# Designing a minibinder for Cse60

The target is sporulation protein Cse60 from Ligilactobacillus, or possibly one domain of it.

Target sequence: MIQVKEFSDTFFYSRETRKSSGQSLEKNINQFLKDNPDITLIDIKYSQAINGCTDDIDSTSHALVIYEVNGNESN

Starting binder: SLSFFEIDFEDISLRAILEKDGDKSYLIVNVNGKEFIISIKDDVEDIVEEIIEFLKDNGYKIDDEDFLFEALQLAMESLLAILKLLQ

Backbone model:
Amino acid sequence: MIQVKEFSDTFFYSRETRKSSGQSLEKNINQFLKDNPDITLIDIKYSQAINGCTDDIDSTSHALVIYEVNGNESN
Amino acid sequence: SLSFFEIDFEDISLRAILEKDGDKSYLIVNVNGKEFIISIKDDVEDIVEEIIEFLKDNGYKIDDEDFLFEALQLAMESLLAILKLLQ
């Protein structure tokens, strides 16, 4: 059975403070795959939009993870 | 169906779309309506340098080149990390 899971995150980086906030979307996807070893990854559709001025980077990321649940439908 | 990033920075609107042709991966980069193609290399900095060089060769004025380099590098690292998960 094909399933879809959406991931999204906002990333901010300040050049002035050299600090960032937000979390890497790929780490969240990787954690999901680790937590669900019974699924088969089919595809990831990824997009990132970055808007910046000279002082900071502002990023919005989205991913659709397309996967299949295996072996549990044999009832 | 496509993985990509977009950057709006100064007077530059850039979209980079990851494409695959068999076992090869490449970027289709569109900058303010002008398209070019870059092969995916192991070194992200080489990819980013090629993009910046294209901008300069086409007369784009970049006031803060170091900041654009950093933004492109972050975007490329994220895009390639996603590609790695699909392998």

All structures and binding outcomes here are computed predictions, not experimental measurements.

## F4V, D64A, F67Y and A75Q

Q: What do these swaps predict for target engagement?

A: Probably much weaker engagement, with no reliable pose. In the starting binder, F4 pairs its backbone with target Y46 and Q48, loop residue D64 forms a salt bridge with target R15, and F67 on the second helix nestles against target R15 and C53 through I57. Binder A75 only grazes target Q48 and I50. No single swap can be blamed.

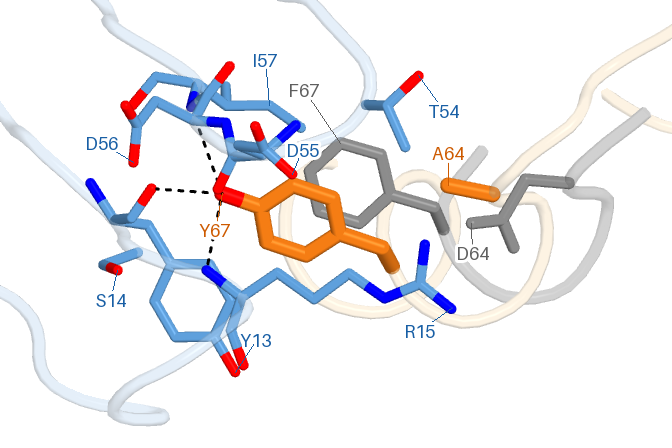
F67Y and D64A near target R15, T54 and I57, with old side chains gray, new ones orange and target residues blue. Dashes in these pictures mark polar contacts in a single prediction; the description keeps to bonds found in a majority of the models.

## E6L, F9L and A75Q

Q: Would this variant be a stronger or a weaker candidate for binding?

A: Much weaker, the prediction suggests. On the binder's first strand, E6 makes backbone hydrogen bonds with target Q48 and I50, and F9 rests on target G52. Leucine could keep such bonds, but without a trustworthy pose the cause stays unknown.

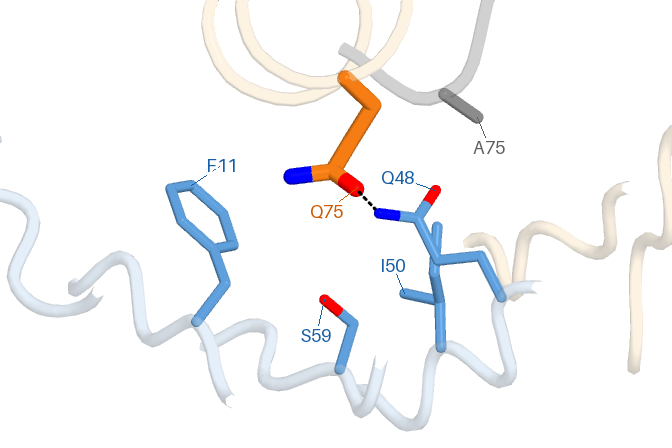
A75Q beside target F11, Q48, I50 and S59.

## E6W, I82W and L86Y

Q: Is this variant predicted to bind more strongly than the best design so far?

A: No, far more weakly, and its placement is uncertain. Binder I82 originally contacts target E26, I44 and Y46, while L86 contacts target L41, D43 and I44. Large aromatic rings may crowd this patch, though the strand swap could also contribute.

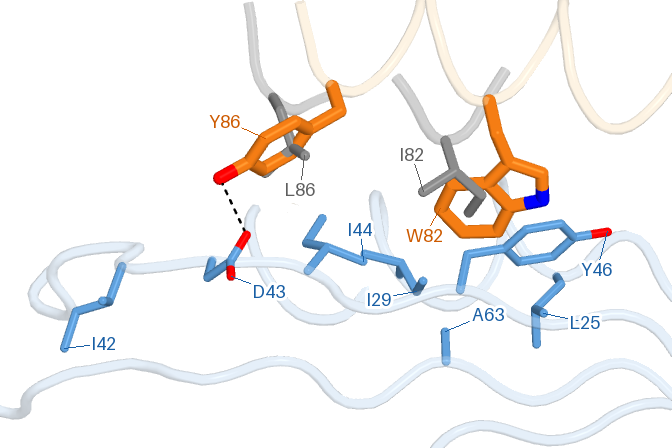
I82W and L86Y near target D43, I44 and Y46.

## L79Y

Q: How is L79Y expected to affect target engagement?

A: It probably weakens it. Leucine and tyrosine at this binder helix position both lean on target Y46, so the larger, more polar ring finds no new partner. The contacts alone do not explain the decline.

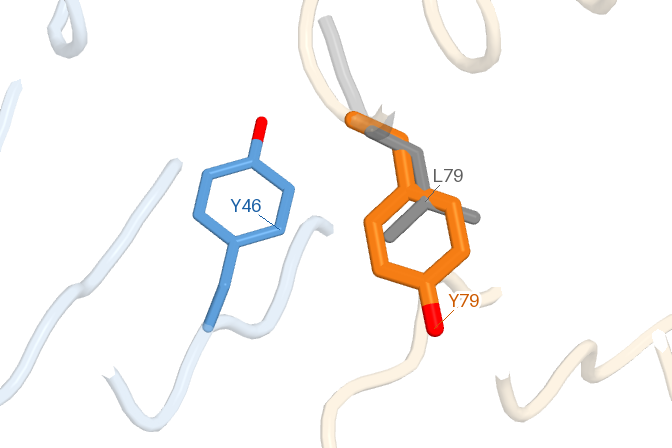
L79Y beside target Y46.

## E6A, F67V and L85W

Q: Would these swaps make a stronger or a weaker candidate?

A: Weaker, it seems from the model, which settles on no pose. Binder L85 originally sits against target I29 and I44, where tryptophan may be too bulky. Valine also has less reach than binder F67, and neither effect is separable from E6A.

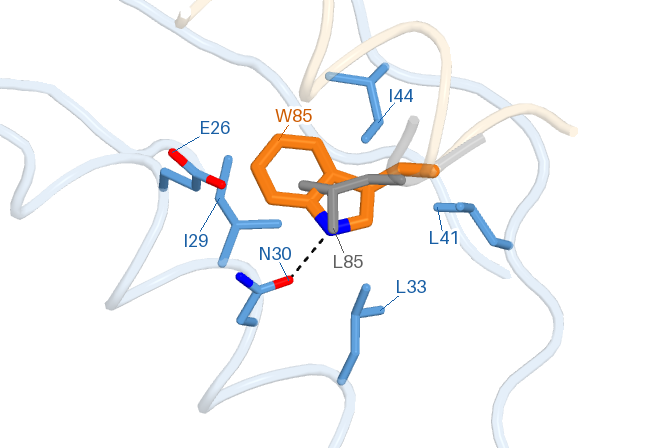
L85W near target I29, L33 and I44.

## F4L, F5H and I7V

Q: Is this variant a stronger predicted binder than the best design so far?

A: No, about equivalent, but the pose shifts. Binder F4, F5 and I7 touch target S47, Q48 and I50, respectively, whereas their replacements make no lasting contact. Binder I12 and L14 instead pair with the backbone of target G52 and I50, which may compensate. The starting design stays.

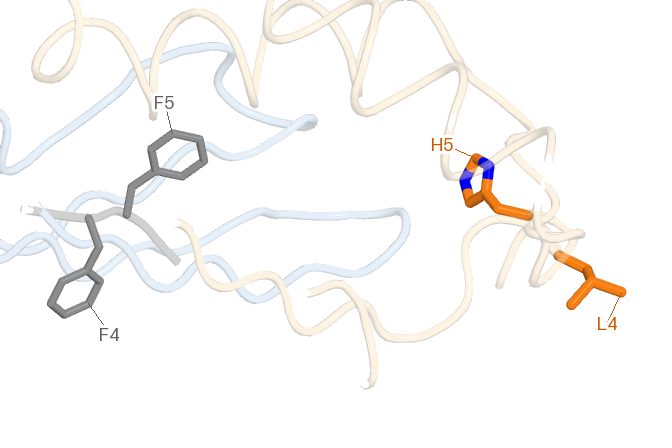
F4L and F5H, with the old binder laid onto the new pose and no target residue near enough to draw.

## D8G, F67Q, A75Q and A81V

Q: What is the likely consequence of these swaps for engagement?

A: Probably weaker engagement, without a dependable pose. Binder D8 originally pairs with target I50 and G52, and binder A81 touches target E26. Glycine may loosen the strand, and glutamine offers less nonpolar surface than binder F67, but neither explanation is isolated.

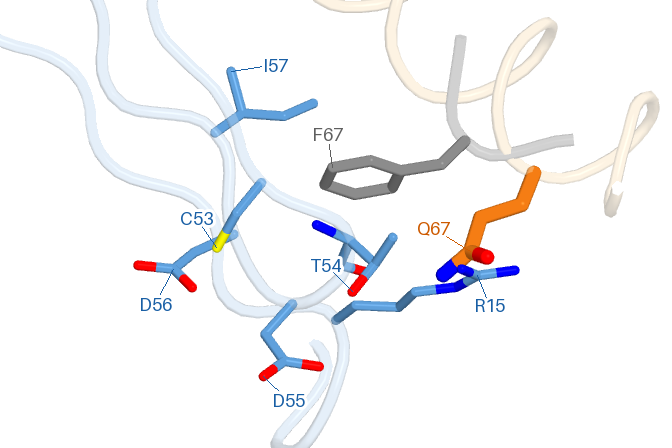
F67Q near target R15, T54 and I57, with the variant laid onto the earlier design's pose.

## F5M, D8P, D64G and L85I

Q: Would this variant be a stronger or a weaker candidate?

A: Neither; it is modelled as about equivalent, in a shifted pose, and is not kept. Binder positions 5 and 8 disengage, and G64 gives up the salt bridge to target R15. Proline lacks the backbone hydrogen used in strand pairing, which may encourage the shift. Binder L14 now pairs with target I50, while binder I85 retains target I29 and I44 and adds N30.

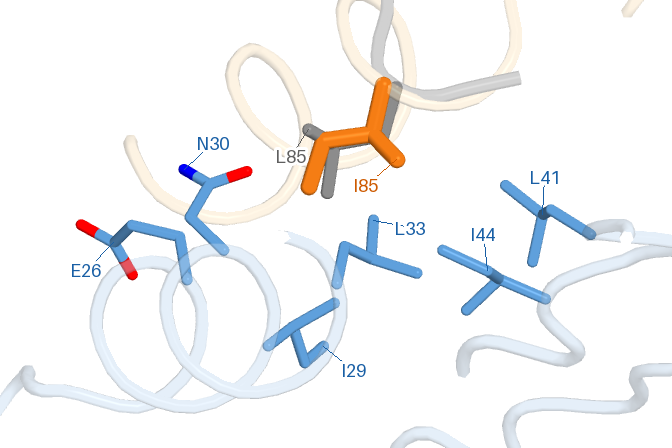
L85I near target I29, N30 and I44.

## A75F

Q: Is A75F predicted to bind more strongly than the best design so far?

A: No, more weakly. Where alanine only brushes target Q48 and I50, phenylalanine presses against them and against target F11, I57 and S59. Meanwhile binder F67 loses target C53, and binder L86 loses target L41. The ring may act as a wedge that unsettles the helix despite its added contacts.

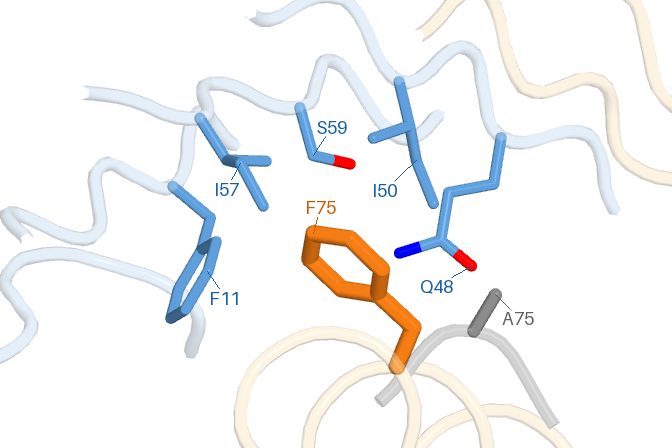
A75F among target F11, Q48, I50, I57 and S59.

## F67H, E70Q and L79A

Q: What do these helix swaps predict for engagement?

A: Probably weaker engagement. Binder H67 keeps most of phenylalanine's neighbors and hydrogen bonds to the backbone of target C53, while position 70 remains peripheral. Binder A79 scarcely reaches target Y46, and binder S3 loses its hydrogen bond to that residue. These losses may outweigh the new bond.

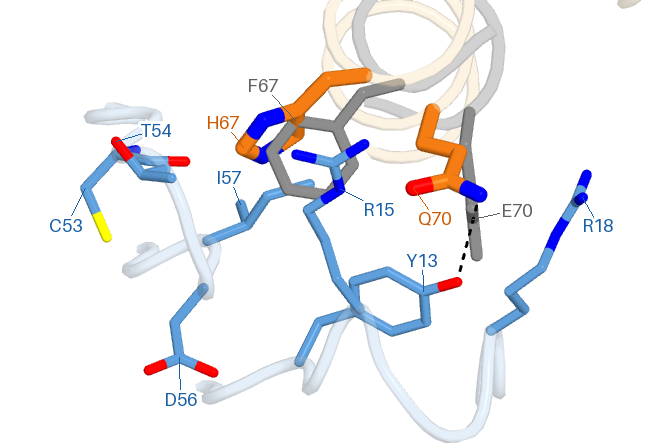
F67H and E70Q near target Y13, R15, C53 and I57.

## F4Y, E6D, D8N and A75G

Q: Would these swaps make a stronger or a weaker candidate?

A: Stronger, by prediction, and this becomes the best design so far. Binder Y4 and D6 preserve the strand pairing, while N8 keeps target I50 but not G52. Binder L74 and F5 gain target I50, and binder S78 gains target Y46, although binder F67 and I82 shed some contacts. Glycine at 75 may let the helix settle closer, but the credit belongs to the group.

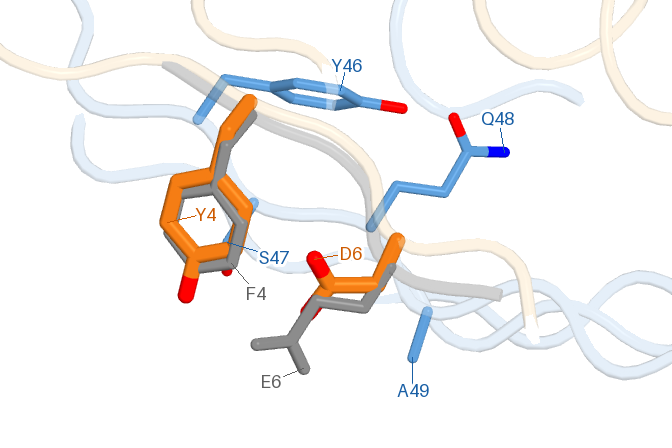
F4Y and E6D alongside target Y46 through A49.

## F5K, D66T and I82M

Q: Is this variant expected to bind more strongly than the new best design?

A: No, much more weakly, with no convincing pose. Beforehand, binder F5 covers target Q48 and I50, binder I82 covers target I44 and Y46, and binder D66 just skims target R15. Charged lysine and flexible methionine may fit those covered surfaces poorly.

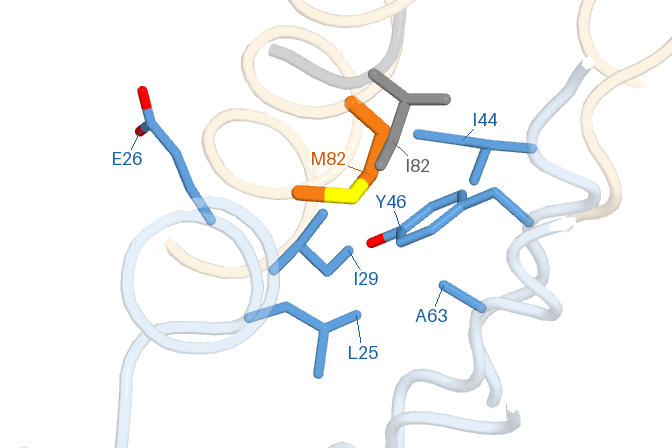
I82M near target I29, I44 and Y46.

## S78R, I82L and L86K

Q: How should these swaps affect predicted engagement?

A: They probably weaken it. Binder R78 trades contact with target Y46 for salt bridges to target D9 and E26, and binder K86 bridges to target D43. However, binder L82 loses target I44, and K86 loses target L41. Salt bridges must compete with water and may not repay the lost nonpolar packing.

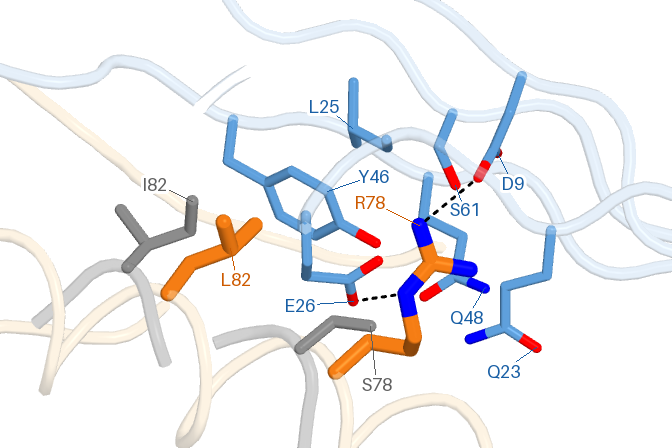
S78R and I82L near target D9, E26 and Y46.

## F67M

Q: Would F67M be a stronger or a weaker candidate?

A: Stronger, the model indicates, and it is carried forward. In the best design so far, binder F67 touches target R15, G52 and I57. Methionine gives up G52 but adds target Y13, T54 and D56, and binder A71 regains target I57. A flexible, nonpolar chain plausibly follows this uneven surface better than a rigid ring.

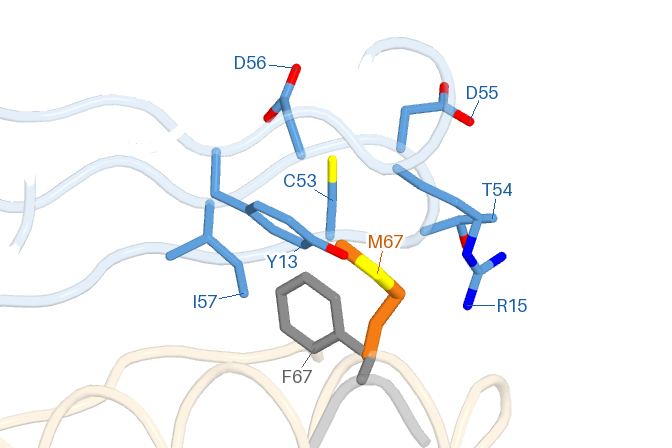
F67M among target Y13, R15, T54, D56 and I57.

## G75E

Q: Is G75E a stronger predicted binder than the best design so far?

A: No, far weaker, and no credible pose emerges. Binder G75 makes only glancing contact with target Q48 and I50. Glutamate probably forces both bulk and charge into a tight space, consistent with the decline seen for phenylalanine.

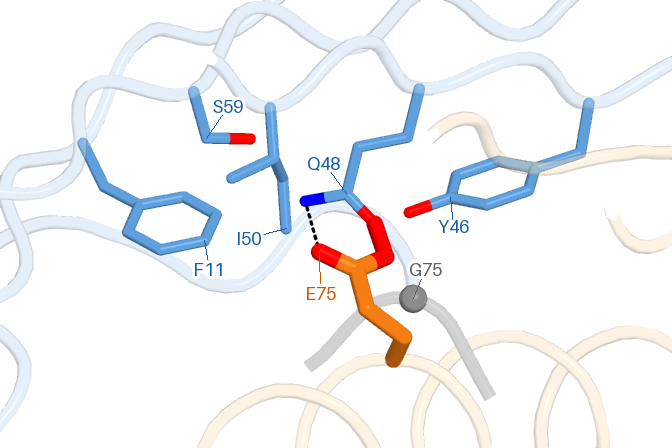
G75E near target F11, Q48 and I50.

## Y4R, N8L and L79E

Q: What do these swaps predict for target engagement?

A: Probably weaker engagement. Binder R4 and L8 maintain strand pairing, but L8 cannot make the hydrogen bond that N8 now forms with target N51. Position 79 is marginal before and after. Binder S3 loses its bonds to target I44 and Y46, and new ones from binder S78 apparently do not compensate.

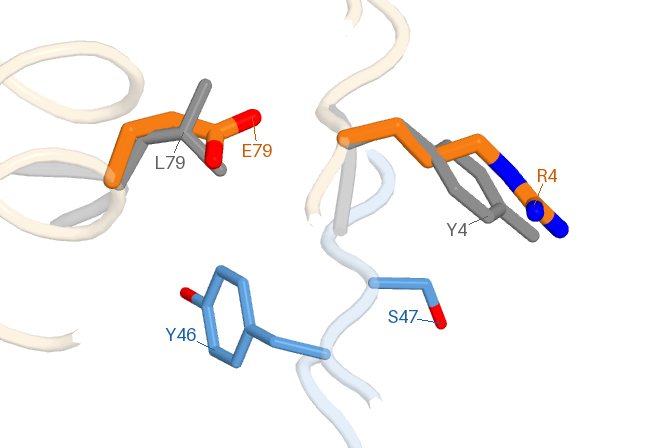
Y4R and L79E near target Y46 and S47.

## S1F, E10T, E77L and I82A

Q: Would this variant be a stronger or a weaker candidate?

A: Much weaker, according to the prediction. Binder A82 no longer reaches target I44, and binder S3 loses target I44 and Y46, either of which could matter. Binder F1 and L2 gain backbone bonds to target D43 and Y46, respectively, while positions 10 and 77 remain largely uninvolved.

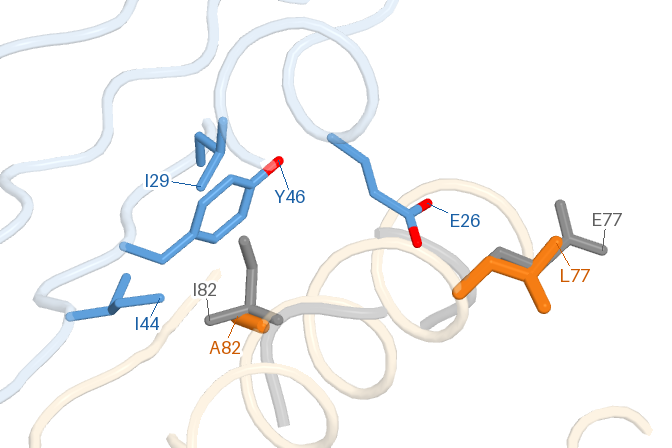
I82A and E77L, with target E26, I29, I44 and Y46.

## D63E, E70K and L85I

Q: Is this variant predicted to bind more strongly than the best design so far?

A: Yes, and all its swaps are kept. Binder K70 lies against target Y13, whereas glutamate only grazed target I57; lysine's long chain can suit an aromatic face. Binder I85 adds target E26 to I29, N30 and I44. Loop position 63 stays clear of the target, and individual contributions are unresolved.

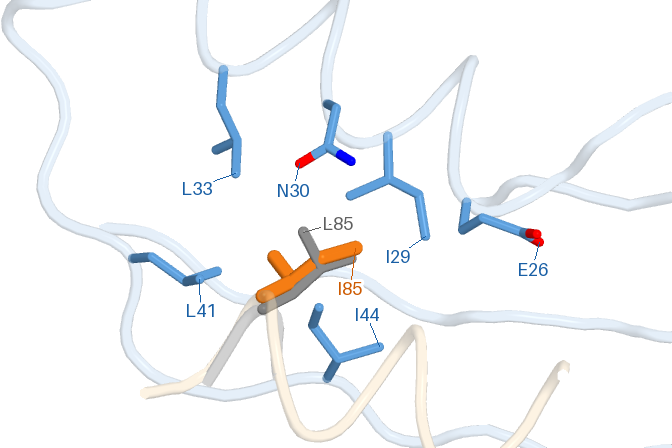
L85I among target E26, I29, N30 and I44.

## F9M, D64I and L86A

Q: What is the expected effect of these swaps on engagement?

A: Probably little change, so they are not adopted. Binder M9 loses target C53, and binder A86 largely withdraws from target L41 and I44. Binder I64 exchanges polar bonds with target R15 and T54 for packing on C53 and T54. Binder D66 takes over the salt bridge to R15, perhaps cushioning the loss.

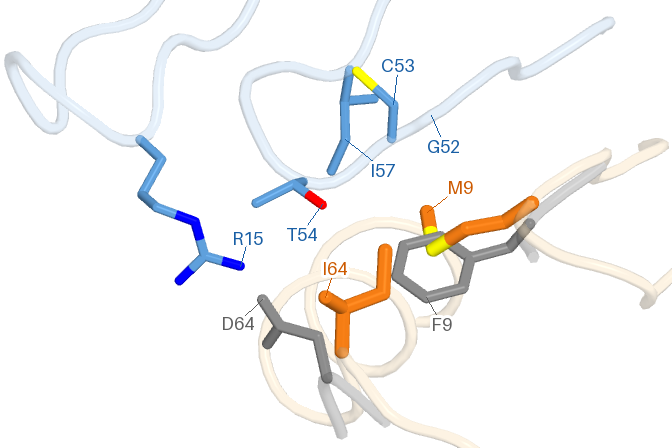
D64I and F9M near target R15, G52, C53 and T54.

## The final design

The best design overall carries F4Y, E6D, D8N, D63E, F67M, E70K, A75G and L85I. It is predicted to bind far better than the start, with a confidently modelled interface.

Final binder: SLSYFDINFEDISLRAILEKDGDKSYLIVNVNGKEFIISIKDDVEDIVEEIIEFLKDNGYKIEDEDMLFKALQLGMESLLAILKILQ

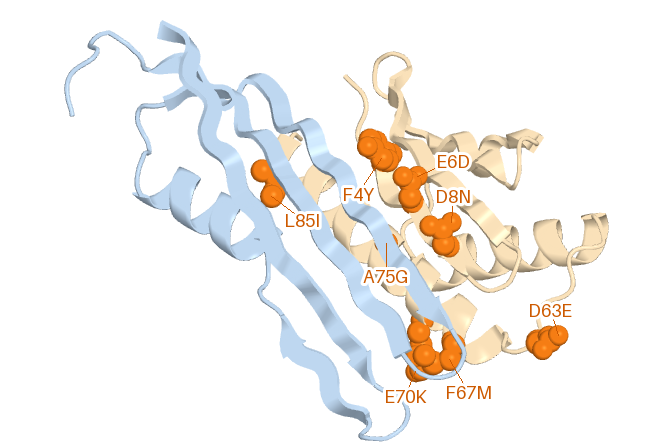
The final complex, with the target pale blue, the binder pale orange and side chains that differ from the start as orange spheres.

## What Cse60 wants from a binder

The predictions favor a strand that pairs, through binder positions 4, 6 and 8, with the backbone of target Y46 through G52. Tyrosine, aspartate and asparagine serve there, supported by hydrogen bonds from binder S3 and nonpolar packing from F5 and I7.

On the binder's helix, the clearest preferences are flexible methionine at 67, against target Y13, R15 and I57, and a tiny residue at 75, facing target Q48 and I50. Lysine at 70 fits beside target Y13. Medium aliphatic side chains at 79, 82 and 85 cover target Y46, I44 and I29. Every variant replacing binder I82 fares worse, though always with other swaps, whereas binder D64 and L86 appear more negotiable.

The predictions argue against bulk or charge at binder position 75 and tyrosine at 79. More tentatively, they disfavor large aromatics near the helix's end and trading nonpolar packing for salt bridges.